A phenylalanine on a loop, with leucines and a valine from nearby helices around it, marks the binding site on our target, the UPF0251 protein MmarC7_1642 from Methanococcus maripaludis.

Target sequence: MKFRKGRPKIPRLISEEPQFKLFKPAGTPGTELESEVLTFEELESLRLVDYLNQPHEEAADAMGISRRVFWNILKSARKKVADALINGKMIDIGGGYYKIRECNYEDECQRGRNCRYGVSNCLTLKKDSE

Our starting design, a 64-residue minibinder: SAEEELVRAATQAFLAFIEGRSKDEALAILRRELEEAGEVSEEQKERLIRNFEKMVDGAEEESS

In silico complex, binder last:
Amino acid sequence: MKFRKGRPKIPRLISEEPQFKLFKPAGTPGTELESEVLTFEELESLRLVDYLNQPHEEAADAMGISRRVFWNILKSARKKVADALINGKMIDIGGGYYKIRECNYEDECQRGRNCRYGVSNCLTLKKDSE
Amino acid sequence: SAEEELVRAATQAFLAFIEGRSKDEALAILRRELEEAGEVSEEQKERLIRNFEKMVDGAEEESS
């Protein structure tokens, strides 16, 4: 914990930091490319809604933020990813104000035992998708 | 729409790779999503697949 106890702000909750933080076309120097900076909370919003198909209310709750804030984050994230992938720009993943959600596996786990390393191993999602 | 289908397919493949799937697995996801994208032309599919593969290759080079 890098801050004193009792900190008044609550950072956005994310499942984990990604393995890859720079996403660019091979064979093209980064100095020749435009880039999108995707924050960690923006990535998390995409994962919850666009990858895991969670309703916006559940995703906002999982991130510890209001639905309005969540929608703004998701809208920004979608625009950046779409622009970069379609137009061949870099995606630089980093920054944001966040905290890693503790794995408190109970009946309400949003990311399962293996979500730190990939959504394909999420036991909770397998139950929900049946 | 074709654009919406392209965006969704690309985003799902991107997220799968970021979440730990291999390059081949992420590409398989992309191809599968695009096969179900009835409004997307073959040219659009090939362009997106090519761009995505380059992006994954680049990400792996940078993390080495």

Every complex described here is a model, and every binding outcome is predicted rather than measured.

The binder presents helices 1 and 3 to that phenylalanine, F23, and to the target's L46, V81 and L85. Each mutant makes one swap in the template, meaning the best design so far.

We begin with E62D in helix 3, where the glutamate lies against the target's L22 and K24. Predicted affinity is about the same, so the template stays. The shorter aspartate only grazes L22, which suggests that the original contacts contribute little.

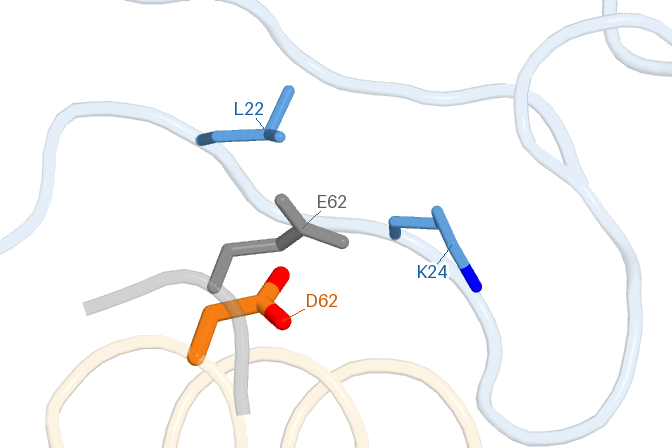
E62D beside target L22 and K24, with the old side chain gray, the new one orange and the target's residues blue. Here and below, any dashes link polar atoms that lie close in one sampled model; only those that persist from model to model count as bonds in the text.

T11Y replaces a helix 1 threonine that rests on the target's D50. The calculation disfavors it, and threonine remains. Tyrosine meets target R78 and V81 and hydrogen-bonds to the R78 backbone, but binder I18 loses target F23 and L43, and binder M55 loses target L85. The bulky ring may prop the surfaces apart.

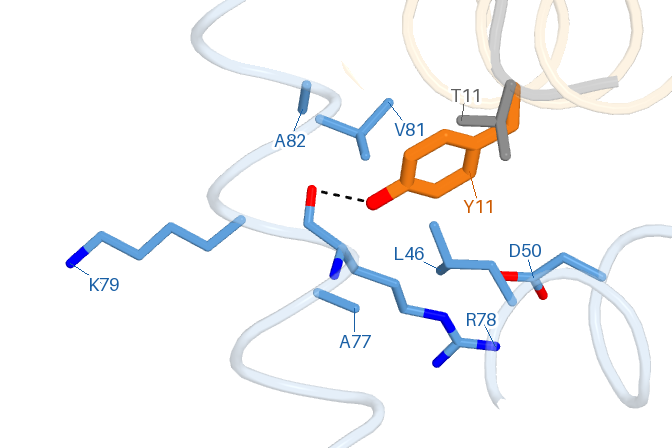
T11Y among target D50, R78, V81 and A82.

F14R changes a helix 1 phenylalanine nestled among the target's F23, L38, V81, L85 and I91. This mutant is expected to be a far weaker binder and is dropped. Its placement on the target is too uncertain for us to read new contacts. Burying a charge among hydrophobic side chains is costly, and probably accounts for the result.

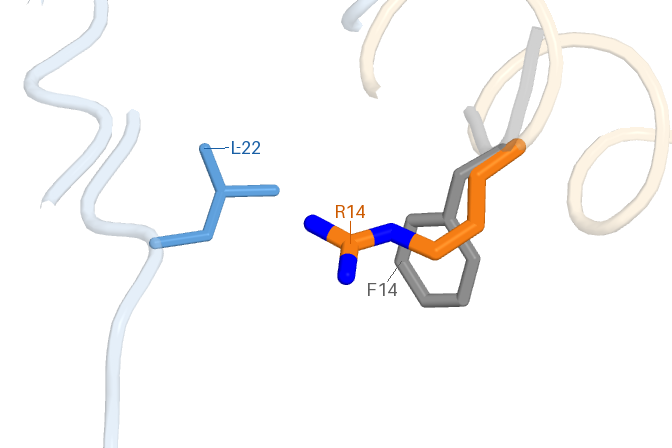
F14R near target L22, with the old binder superimposed on the new pose.

Q12R alters a helix 1 glutamine that just brushes the target's D50. Predicted affinity is higher, and R12 enters the template. Arginine settles against D50, while binder V7 gains target R78 and binder T11 gains target L46, although binder F14 loses target L38. A long, positive side chain plausibly suits the acidic neighbor, even though no salt bridge appears in this model.

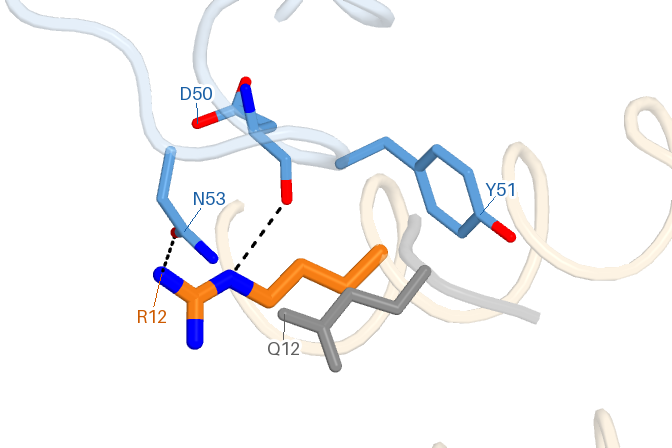
Q12R with target D50, Y51 and N53.

A16I enlarges a helix 1 alanine that touches the target's Y51. The swap is predicted to be harmful, so we keep alanine. Isoleucine touches the same tyrosine, while binder L6 and S63 lose target I86 and F20, respectively. The extra bulk may shift the binder without finding a new partner.

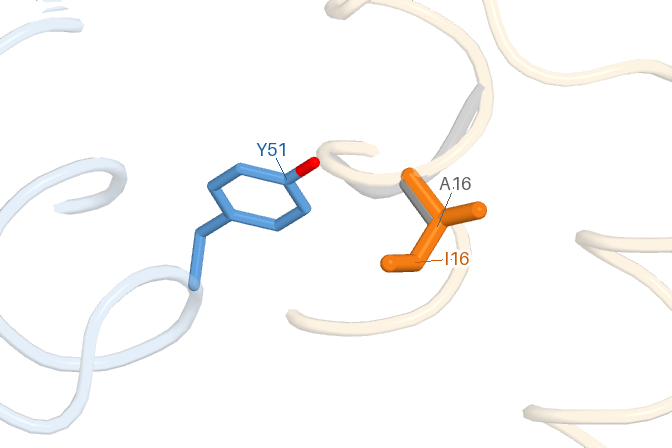
A16I next to target Y51.

R21P lies in the loop after helix 1, where arginine makes only glancing contact with the target's Y51. The calculation favors this mutant, which becomes the template. Proline has no persistent contact with the target, so the contacts do not explain the gain. Its restricted backbone may steady the loop.

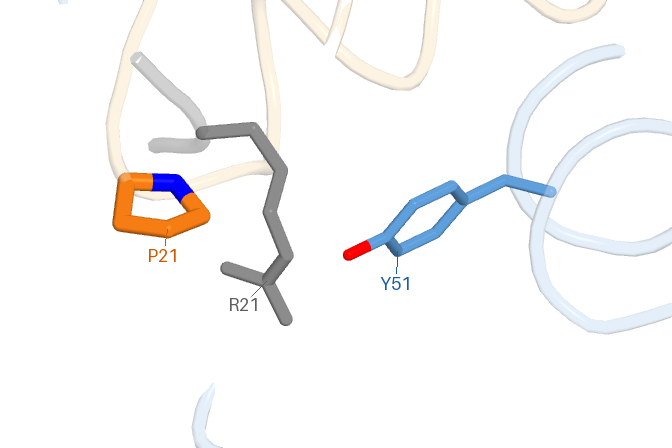
R21P near target Y51.

I18Q puts an amide in place of a helix 1 isoleucine that leans on the target's F23. The swap is predicted to be harmless but brings no clear gain, and isoleucine stays. Glutamine lies against target F20 and hydrogen-bonds to the backbone of Q19 and F20. These polar bonds may roughly repay the lost hydrophobic contact.

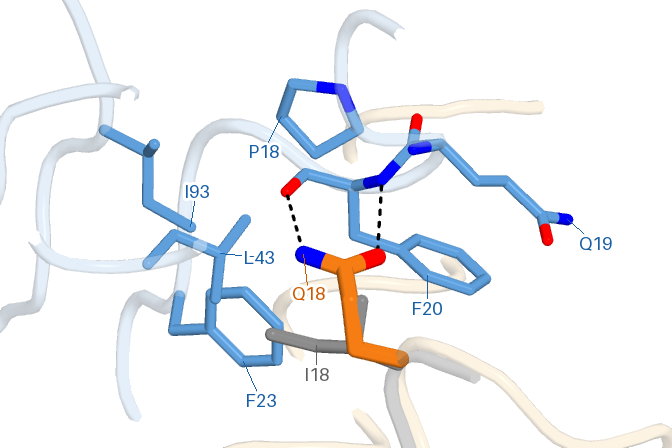
I18Q with target Q19, F20, F23 and L43.

R47F concerns the binder's own R47, in helix 3, which contacts the target's I86 and hydrogen-bonds to its backbone and to N87. Predicted affinity is lower, and the template is unchanged. Phenylalanine scarcely reaches I86. Its ring cannot replace the arginine's hydrogen bonds, which is the likely cost.

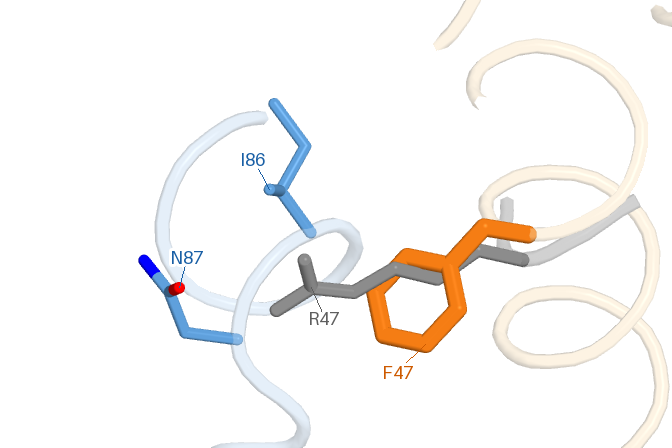
Binder swap R47F beside target I86 and N87.

T11Q returns to the helix 1 threonine, which now sits against the target's L46, R78 and V81. The calculation strongly disfavors the swap, and we discard it. Glutamine hydrogen-bonds to target D50 and keeps R78, but gives up L46 and V81. As with tyrosine, binder I18 loses target F23. Both replacements may be too long for this space, though size alone cannot explain why glutamine costs so much.

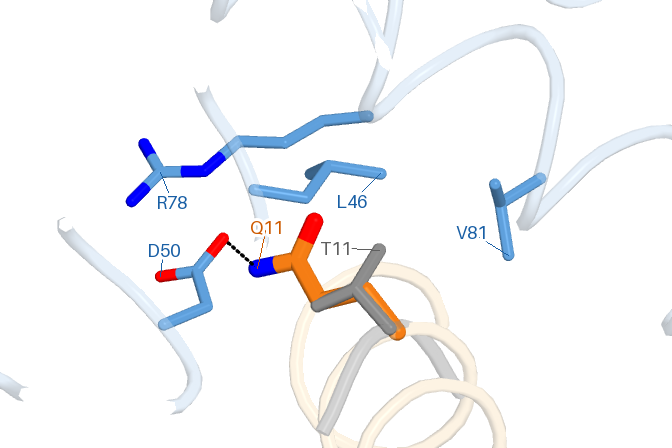
T11Q among target L46, D50, R78 and V81.

L15I moves the branch point of a helix 1 side chain that touches the target's L46, R47 and Y51. The mutant is expected to be a stronger binder and takes over as template. Isoleucine keeps those partners and adds target L43 and D50, while binder F14 gains target L38 and L46. Leucine and isoleucine are the same size, so a better match of shape is the likely reason.

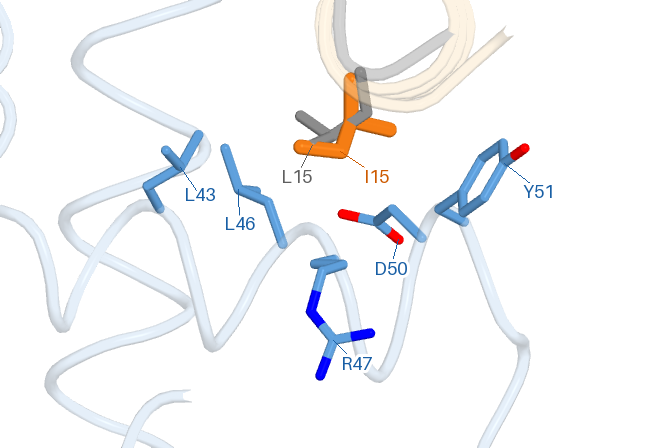
L15I with target L43, L46, R47, D50 and Y51.

I18Q is now made alongside I15, with the old isoleucine again resting on the target's F23. This time the swap is predicted to be helpful, and Q18 is carried forward. Glutamine hydrogen-bonds to the backbone of target F20 and contacts both F20 and L43. Only L15I separates the two backgrounds, so it may seat the helix where glutamine fits better. A swap's value can depend on its neighbors.

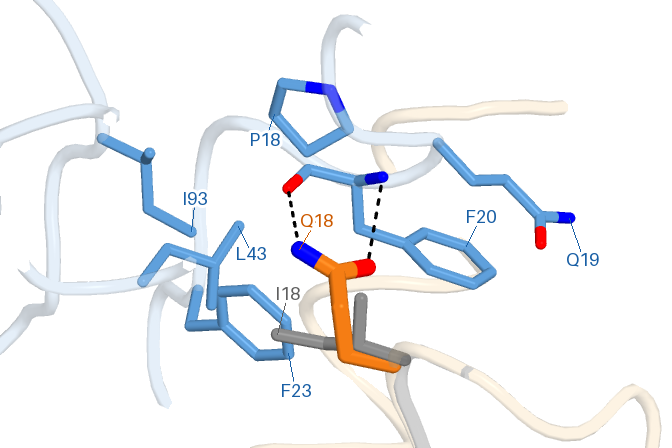
I18Q with target F20, F23, L43 and I93.

M55N shortens a helix 3 methionine that spans the target's F23, P25, A84 and L85. Predicted affinity falls, so methionine is retained. Asparagine hydrogen-bonds to the backbone of target F23 and K89 and touches F23, K24, P25 and L85, but no longer A84. The new bonds probably fail to pay for stripping water from an amide in a largely nonpolar patch.

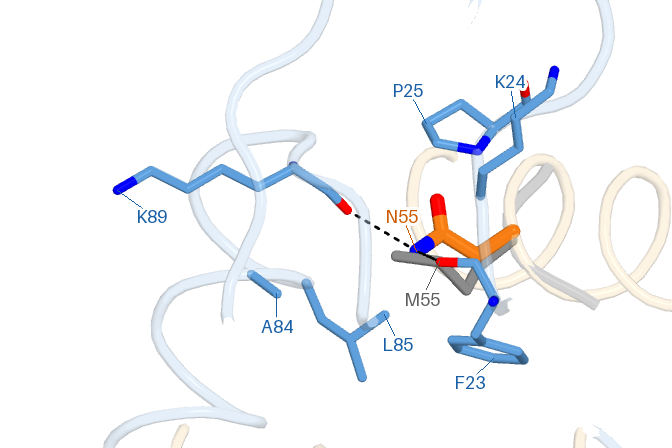
M55N among target F23, P25, A84, L85 and K89.

V7T exchanges a methyl group for a hydroxyl where helix 1 meets the target's A82. The calculation shows no clear preference, and valine stays. Threonine keeps A82 and also reaches target R78. Its similar shape may be all that this position requires.

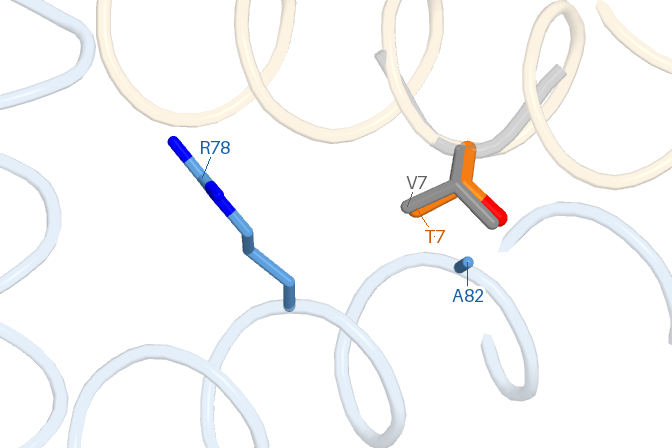
V7T beside target R78 and A82.

Q18Y replaces the glutamine that touches the target's F20 and L43 and bonds to the F20 backbone. Predicted affinity hardly moves, leaving Q18 in the template. Tyrosine forgoes the hydrogen bond and lies against target K21, F23, L43 and I93. Broader packing seems able to stand in for the polar contact.

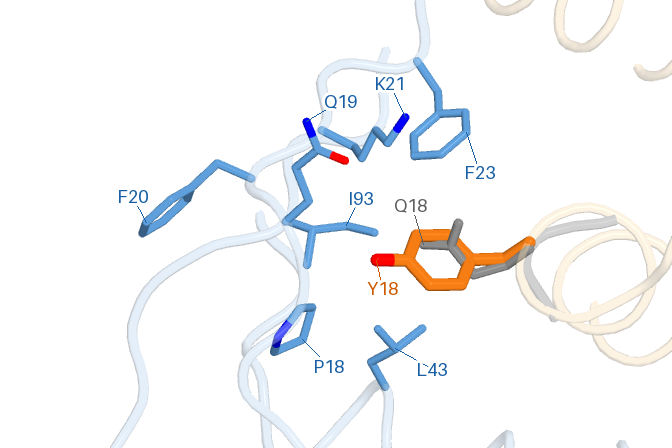
Q18Y with target F20, K21, F23, L43 and I93.

I15A trims the isoleucine that contacts the target's L43, L46, R47, D50 and Y51. We expect a weaker binder, and isoleucine is kept. Alanine still meets L46, D50 and Y51 but falls short of L43 and R47, probably leaving this hollow in the target underfilled.

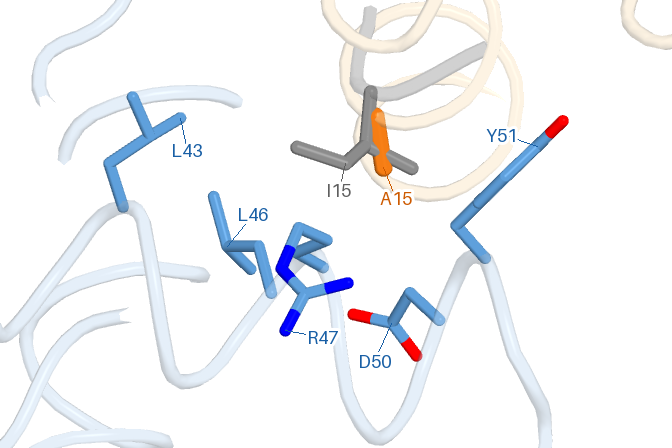
I15A among target L43, L46, R47, D50 and Y51.

The best design carries Q12R, L15I, I18Q and R21P, and is expected to be a much stronger binder than the starting design.

Its sequence: SAEEELVRAATRAFIAFQEGPSKDEALAILRRELEEAGEVSEEQKERLIRNFEKMVDGAEEESS

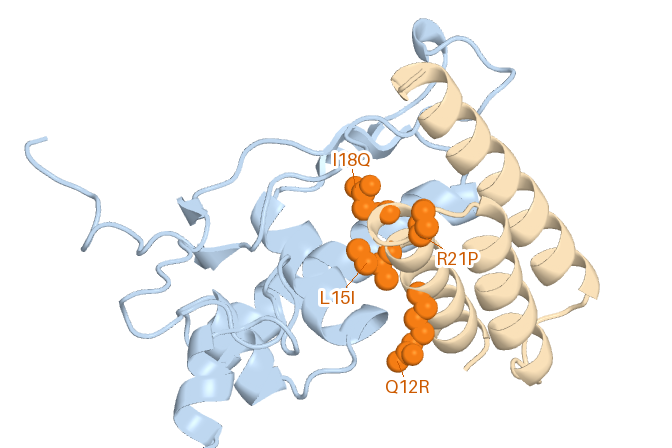
The final complex, with the target pale blue, the binder pale orange and the side chains that differ from the start as orange spheres.

For this target, the predictions favor a hydrophobic core built from both binder helices. Binder F14 supplies an aromatic ring among target F23, L38, L46, V81 and I91. Binder I15 supplies a branched chain between target L43 and Y51, and binder M55 a long nonpolar chain between target F23 and L85. The binder's F17, F52 and A59 extend this surface, though no swap tests them.

Around the core, the calculation prefers arginine at binder position 12, near target D50, and at position 47, near target I86 and N87. It also prefers proline in the loop at 21. With I15 present, binder position 18 does about equally well with a glutamine that bonds to the target backbone or a tyrosine that packs broadly. Positions 7 and 62 tolerate conservative swaps.

The predictions argue against enlarging binder T11 or A16, placing a charge at 14, shrinking I15, putting a short polar residue at 55, or trading the arginine at 47 for a nonpolar ring. At positions 11 and 55, they favor keeping the existing fit over adding a hydrogen bond.